# Reading the interface between a minibinder and a carrier domain

The starting design is a helical minibinder of 87 residues that rests mainly its first and third helices against the target, a carrier domain-containing protein from Hyphomicrobiales.

Target sequence: MSTIRQAVVDILVERGGDPSIDPGEALFTSGRLDSVAAVQIMLVLERDFGIDLAEADFDISRLDTLNDLEQLVSA

Starting design: SRAVRRELRRIRAFQEKILRRLVKKTPNPAAVRRAHREAVGLFEADVARGPPLGALRAVRRRYIRNLARFIRENDPDIRRSLEAARQ

Structure prediction before any mutation:
Amino acid sequence: MSTIRQAVVDILVERGGDPSIDPGEALFTSGRLDSVAAVQIMLVLERDFGIDLAEADFDISRLDTLNDLEQLVSA
Amino acid sequence: SRAVRRELRRIRAFQEKILRRLVKKTPNPAAVRRAHREAVGLFEADVARGPPLGALRAVRRRYIRNLARFIRENDPDIRRSLEAARQ
Repeated sequence: MSTIRQAVVDILVERGGDPSIDPGEALFTSGRLDSVAAVQIMLVLERDFGIDLAEADFDISRLDTLNDLEQLVSA
Repeated sequence: SRAVRRELRRIRAFQEKILRRLVKKTPNPAAVRRAHREAVGLFEADVARGPPLGALRAVRRRYIRNLARFIRENDPDIRRSLEAARQ
């Protein structure tokens, strides 16, 4: 089972991007991850980590950094 | 059923939330909007078959998967990259 960090790295590599990620750097608002990558990460979160993204209190706009994603999956 | 209708309202609100976030963050909002319409169309066809409450998680995941596929198909930058890889 890969970590959420490894999933983000794999997606960056598939898109031809630099796999090095500072945990606090912006991924979506910086443009490092395009709209397809964003949806792929959502699918990974639901499928592999059991996250219910449709939950009413969940604010997906707050997911922009690796720290955000790691905090979500460890909760 | 009432439980199914409630869950479908949650899923439709989720679909709109995703659309709004992706449109704000993409250089190609028209491609995202078109992809969303296509993915919602398939979602509504799934709903029309009358799935039970326990199947709605799978229906939601199909929407997410289809959204990714349709963005890839509708985004001209992604299409150009795929065409270049084939040569």

Nonpolar binder side chains cover a helical patch made of the target's Val36, Val39, Met42 and Leu43. Beside it, binder arginines form salt bridges with the target's Glu46 and Asp52, while helix 1 also reaches the target's Phe58 and Ile60. All structures and outcomes here are computational predictions, judged at the interface rather than measured.

Each variant is compared with the parent sequence, the best design so far, and its substitutions are carried forward only if it ranks higher.

## Helix 1 and the target's helical face

What happens with phenylalanine in place of Arg21, on the binder's first helix?

Result: Predicted affinity is much higher, and this variant becomes the parent sequence. The arginine lies against the target's Ile60 and Ser61, whereas the ring meets Phe28 and Ile60. Binder Lys25 also gains a hydrogen bond to target Thr29. An aromatic ring probably suits these nonpolar neighbours better than a charged group does.

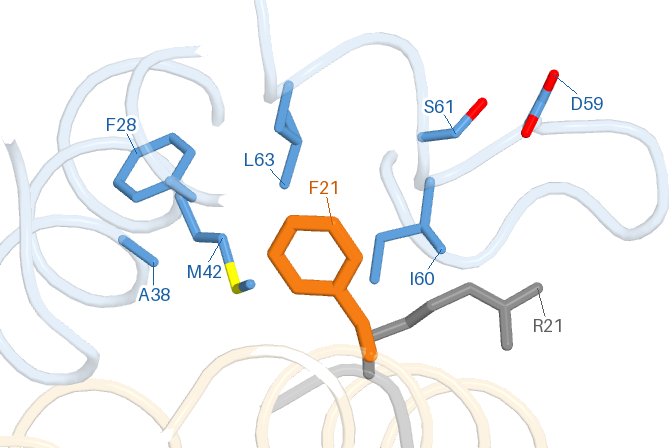
Phenylalanine (orange, the new side chain) in place of Arg21 (gray, the old), with target residues including Phe28, Ile60 and Ser61 in blue. Each close-up shows one of several predicted models, with close polar atoms joined by dashes; a bond that most other predictions lack is treated as absent in the text.

How does the binder fare with lysine in place of Arg72 on helix 3, plus glutamine in place of Ile78 on helix 4?

Result: It is less likely to bind, by the model. Lysine still touches target Val36, while glutamine trades packing on that valine for a hydrogen bond to its backbone. Binder Ile64 also loses contact with target Glu46. Reduced nonpolar cover on the valine may matter, but neither substitution is tested alone.

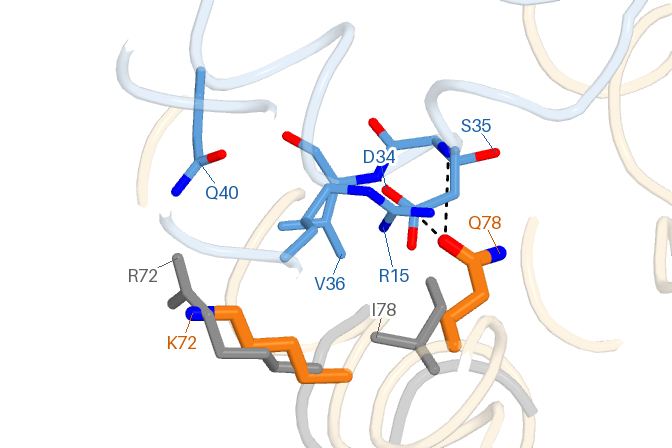
Lysine in place of Arg72 and glutamine in place of Ile78, with target Arg15, Asp34 and Val36.

Back on helix 1, what about tyrosine in place of Ile18?

Result: Predicted affinity is far lower. Tyrosine keeps the contact with target Met42 and adds Ile60, while binder Arg61 parts from target Leu43. These contacts hardly explain so large a drop, though the bulky, polar-tipped ring may fit poorly here.

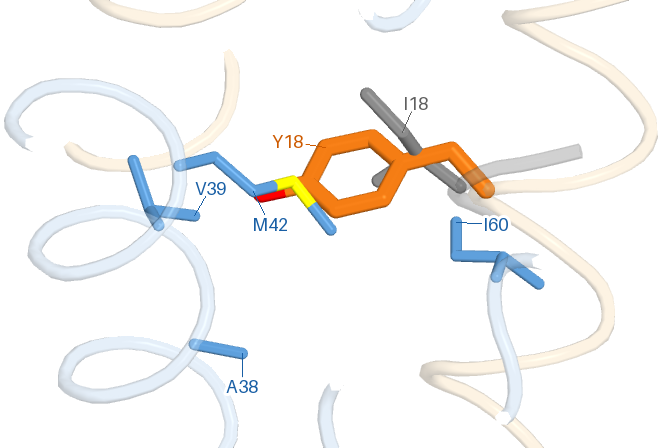
Tyrosine in place of Ile18, with target Val39, Met42 and Ile60.

What follows from serine in place of Leu22 on helix 1, together with leucine in place of Ala68 on helix 3?

Result: By the model, this variant is much less likely to bind. In the parent sequence, Leu22 meets target Ser35 and Ala68 meets target Val39. The variant cannot be placed reliably on the target, so its contacts are unknown. Lost packing at 22 and crowding at 68 are both plausible causes.

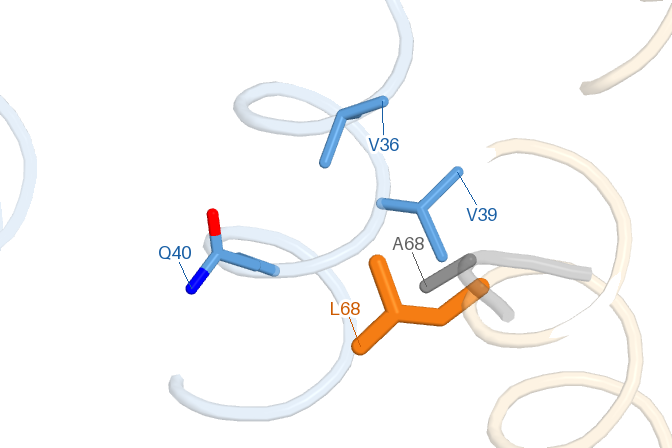
Leucine in place of Ala68, with target Val36, Val39 and Gln40.

Suppose helix 1 carries tyrosine in place of Phe14, and helix 3 methionine in place of Ile64. What would you expect?

Result: Predicted affinity is about the same, so the parent sequence stays. Tyrosine keeps the target's Leu53 and Ala54 and adds a hydrogen bond to Glu46. Methionine leaves that glutamate, retains target Leu43 and reaches Val39 and Met42. New contacts need not bring a net gain, perhaps because polar groups must shed water to pair up.

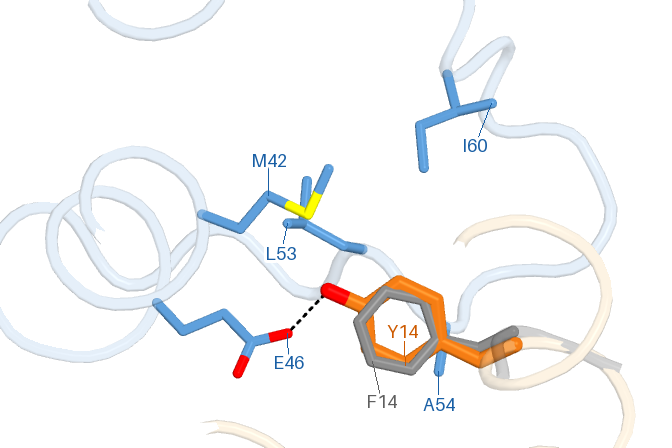
Tyrosine in place of Phe14, with target Glu46, Leu53 and Ala54.

## Around the target's Phe28 and Ser35

Near the end of helix 1, what does isoleucine in place of Lys25 do?

Result: The variant is more likely to bind, by the model, and Ile25 is carried forward. Lysine touches target Phe28, hydrogen-bonds to Thr29 and forms a salt bridge with the target's Asp64. Isoleucine gives up those polar links and settles against the target's Phe28, Thr29 and Ser35. Compact packing seems worth more here than a flexible charge pair.

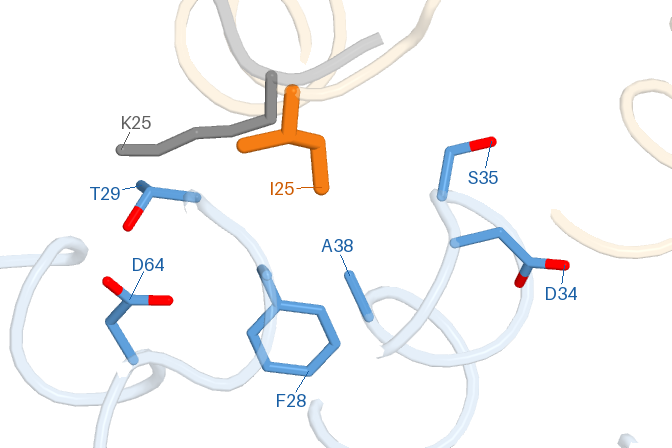
Isoleucine in place of Lys25, with target Phe28, Thr29, Ser35 and Asp64.

And one turn earlier on that helix, isoleucine in place of Phe21?

Result: Predicted affinity is much lower. Isoleucine touches the target's Met42, Phe58, Ile60 and Leu63 but loses Phe28. Other contacts along helix 1 go too, including binder Lys17 with target Ile60 and binder Ile25 with target Thr29. Being nonpolar is apparently not enough, and the flat ring may help seat the helix.

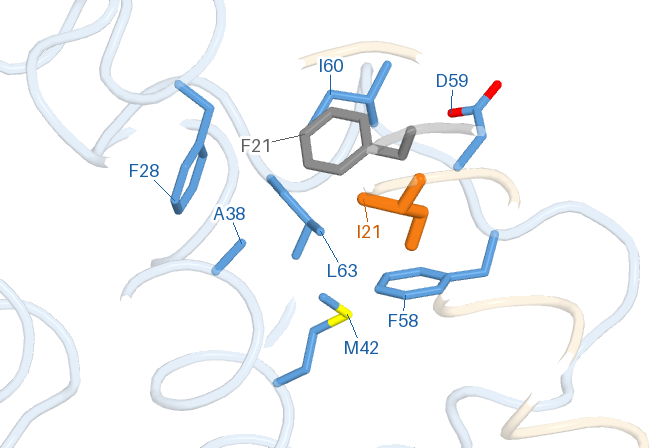
Isoleucine in place of Phe21, with target Phe28, Met42, Ile60 and Leu63.

How does tyrosine in place of the binder's Phe21 compare?

Result: It is about as likely to bind, by the model, and phenylalanine stays. Tyrosine rests on target Ile60 without the Phe28 contact. This suggests that aromatic shape matters more than that particular ring-to-ring pairing, and that the hydroxyl is tolerated.

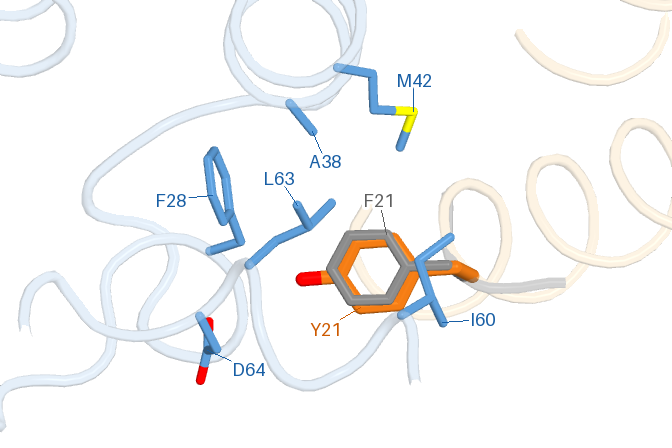
Tyrosine in place of Phe21, with target Phe28, Ile60 and Leu63.

Moving to the binder's second helix, what comes of histidine in place of Val32?

Result: Predicted affinity is essentially unchanged, and valine is retained. Valine only grazes target Ser35, while histidine lies against it and forms a hydrogen bond. At the edge of an interface, such a bond may simply replace one made with water.

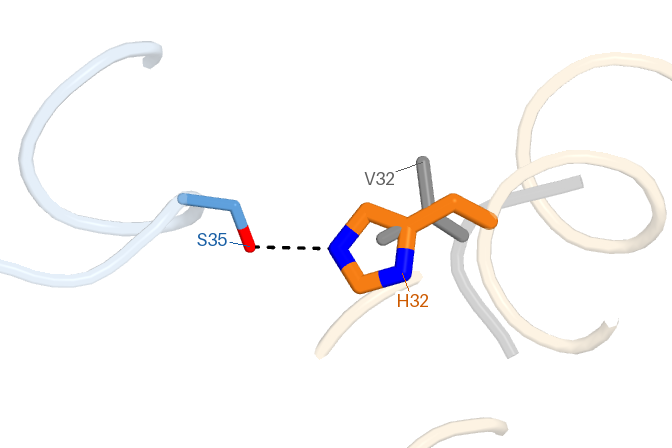
Histidine in place of Val32, with target Ser35.

## The polar rim and the nonpolar centre

On helix 3, what is the effect of histidine in place of Arg60 along with glycine in place of Ile71?

Result: The design is far less likely to bind, by the model. Arginine's salt bridges to the target's Glu46 and Asp52 give way to a hydrogen bond with Glu46. Glycine scarcely reaches target Val36, where isoleucine covers it and Ser35, and binder Asp75 now sits near the like-charged target Asp34. Either substitution could account for the drop.

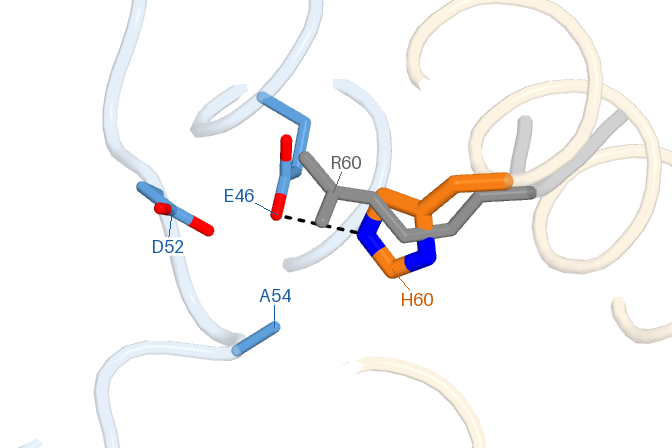
Histidine in place of Arg60, with target Glu46, Asp52 and Ala54.

What about leucine in place of Lys17, midway along helix 1?

Result: Predicted affinity is lower. Both side chains touch target Ile60, but leucine cannot donate lysine's hydrogen bond to the backbone of target Phe58. Binder Arg10 also switches from packing against target Ala54 to bonding with its backbone. The lysine's link to the loop is probably worth keeping.

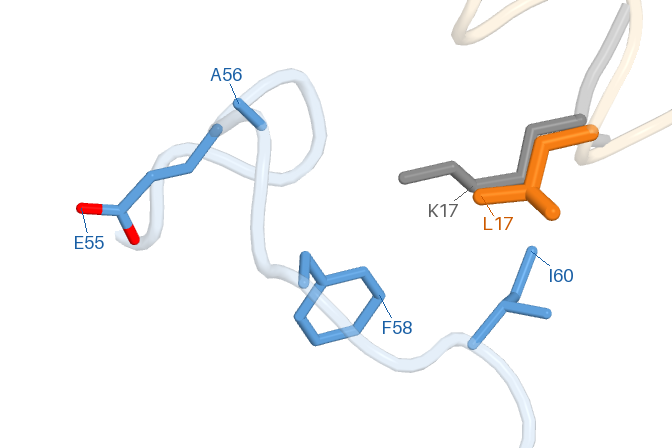
Leucine in place of Lys17, with target Phe58 and Ile60.

How does the interface respond to tryptophan in place of Ile64, on helix 3?

Result: This variant is less likely to bind, by the model. Isoleucine touches target Leu43, while tryptophan also spreads over Val39, Met42 and Glu46, hydrogen-bonding to the glutamate. Binder Arg65 loses its contact with target Leu43. The wider reach does not explain the loss, though so large a ring may crowd the helices.

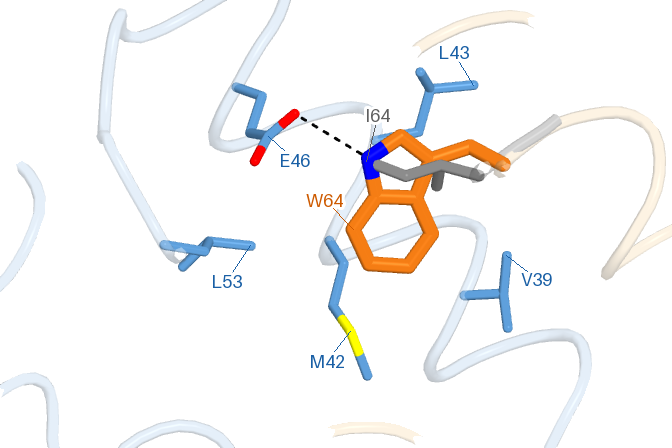
Tryptophan in place of Ile64, with target Val39, Met42, Leu43 and Glu46.

Further along helix 3, what of threonine in place of Ala68 combined with tyrosine in place of Ile71?

Result: Predicted affinity is far lower. Alanine sits against target Val39, whereas threonine only brushes it and Val36. Tyrosine keeps isoleucine's partners, target Ser35 and Val36, and binder Ile25 loses target Thr29. Added bulk may disturb a close fit, but the two effects cannot be separated.

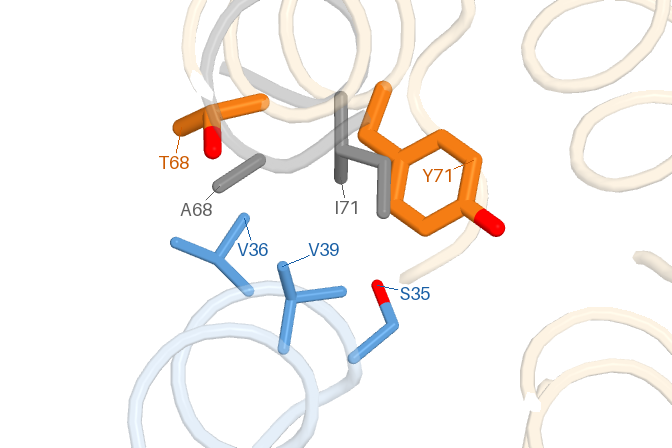
Threonine in place of Ala68 and tyrosine in place of Ile71, with target Ser35, Val36 and Val39.

Now take glycine in place of Lys17 with methionine in place of Phe21, both on helix 1. Where does that leave the binder?

Result: It is much less likely to bind, by the model. Glycine makes no lasting contact, so the bond to target Phe58 is gone. Methionine meets the target's Met42, Ile60 and Leu63 but misses Phe28. The loss of the ring, the missing bond and glycine's tendency to loosen helices could all contribute.

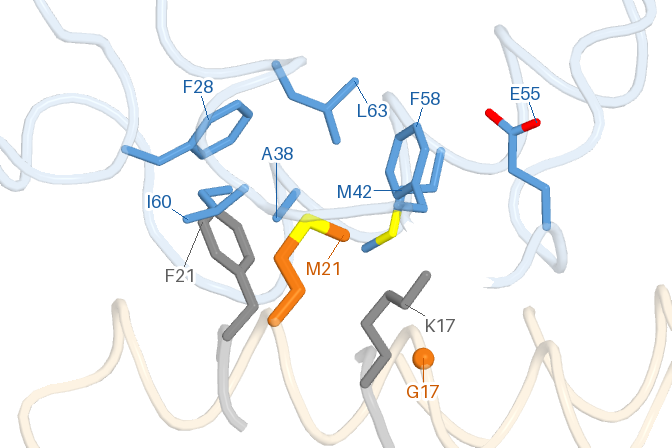
Glycine in place of Lys17 and methionine in place of Phe21, with target Phe28, Met42, Phe58 and Ile60.

## The target's Ala54 loop and Leu43

Early in helix 1, what does histidine in place of Arg10 change?

Result: Predicted affinity is lower. Arginine forms a salt bridge with target Asp52 and leans on Ala54, while histidine only skims the alanine. Shorter and mostly uncharged at neutral pH, it seems a poor partner for this acidic loop.

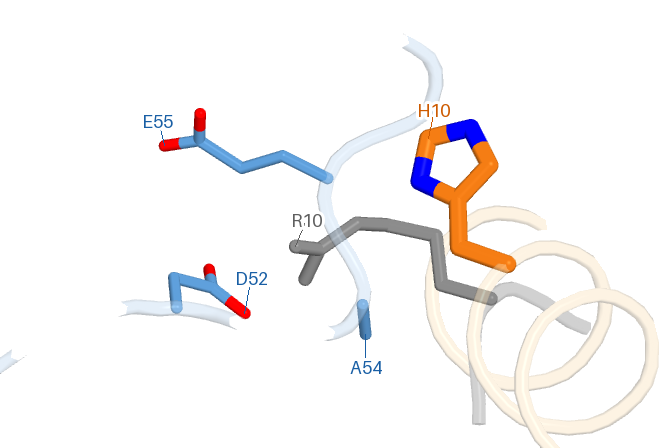
Histidine in place of Arg10, with target Asp52, Ala54 and Glu55.

What happens with alanine in place of Phe14 on helix 1 and leucine in place of Ile64 on helix 3?

Result: Predicted affinity is higher, and both substitutions enter the parent sequence. Alanine keeps target Ala54 but gives up Leu53. Leucine extends beyond target Leu43 to Val39 and Met42, and binder Arg60 gains packing against target Glu46. Methionine at 64 reaches the same residues with no net gain when paired with Tyr14, so those contacts alone do not explain the outcome. Leucine's shape, the room freed at 14, or both may be responsible.

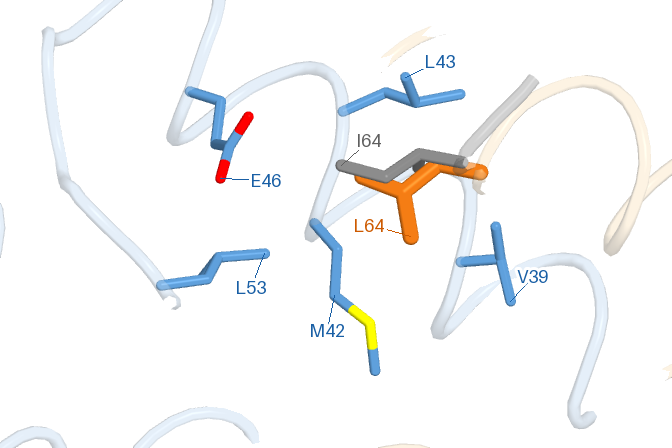
Leucine in place of Ile64, with target Val39, Met42 and Leu43.

Next door on helix 3, how about glutamate in place of Arg65?

Result: The variant is about equally likely to bind, by the model, so arginine stays. Both side chains lie against target Leu43. The contact presumably uses their carbon stems, leaving the charge at the tip with little influence.

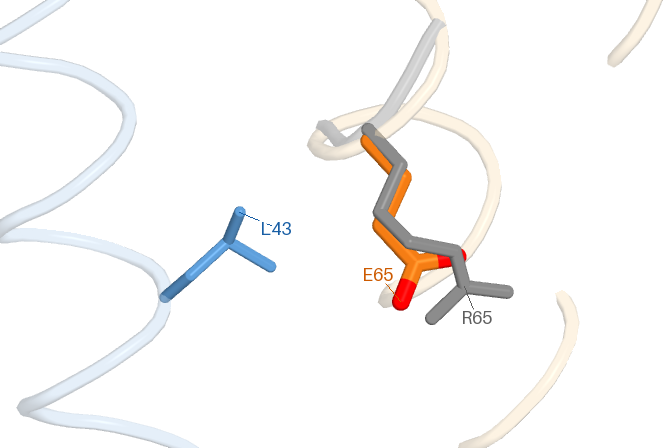
Glutamate in place of Arg65, with target Leu43.

## The interface as a whole

The best design overall carries alanine in place of Phe14, phenylalanine in place of Arg21, isoleucine in place of Lys25 and leucine in place of Ile64. Its predicted affinity is much higher than the starting design's, and its interface is modelled with confidence.

Final design: SRAVRRELRRIRAAQEKILRFLVKITPNPAAVRRAHREAVGLFEADVARGPPLGALRAVRRRYLRNLARFIRENDPDIRRSLEAARQ

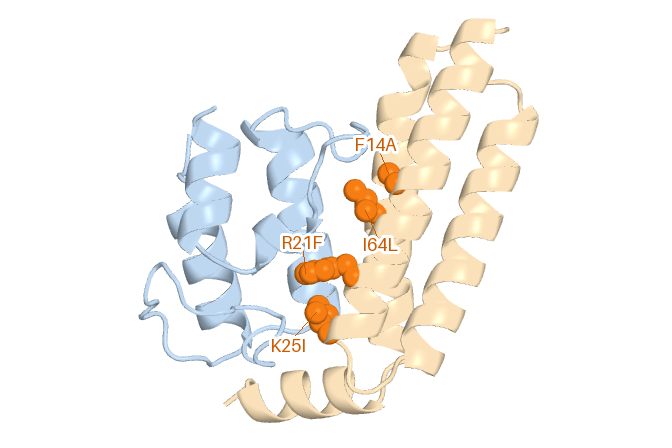
The final complex, with the target in pale blue, the binder in pale orange and side chains that differ from the start as orange spheres.

So what does this target want from a binder? The predictions favor an aromatic ring at binder position 21, against target Ile60, and a compact nonpolar side chain such as isoleucine at 25, beside target Phe28. They also favor leucine at 64, over the target's Val39, Met42 and Leu43, in combination with alanine at 14.

Around the rim, they favor long, positively charged binder side chains: Arg10 for target Asp52, Lys17 for the backbone of target Phe58, and probably Arg60 for the target's Glu46 and Asp52. Binder positions 32 and 65 appear more tolerant.

They argue against large rings at binder positions 18 and 64, and against giving up the ring at 21. On the evidence of paired substitutions only, they favor keeping the binder's Ala68 small and its Leu22, Ile71 and Ile78 aliphatic. Avoid trading a close nonpolar fit for extra bulk or an added hydrogen bond, since neither reliably raises predicted affinity on this surface.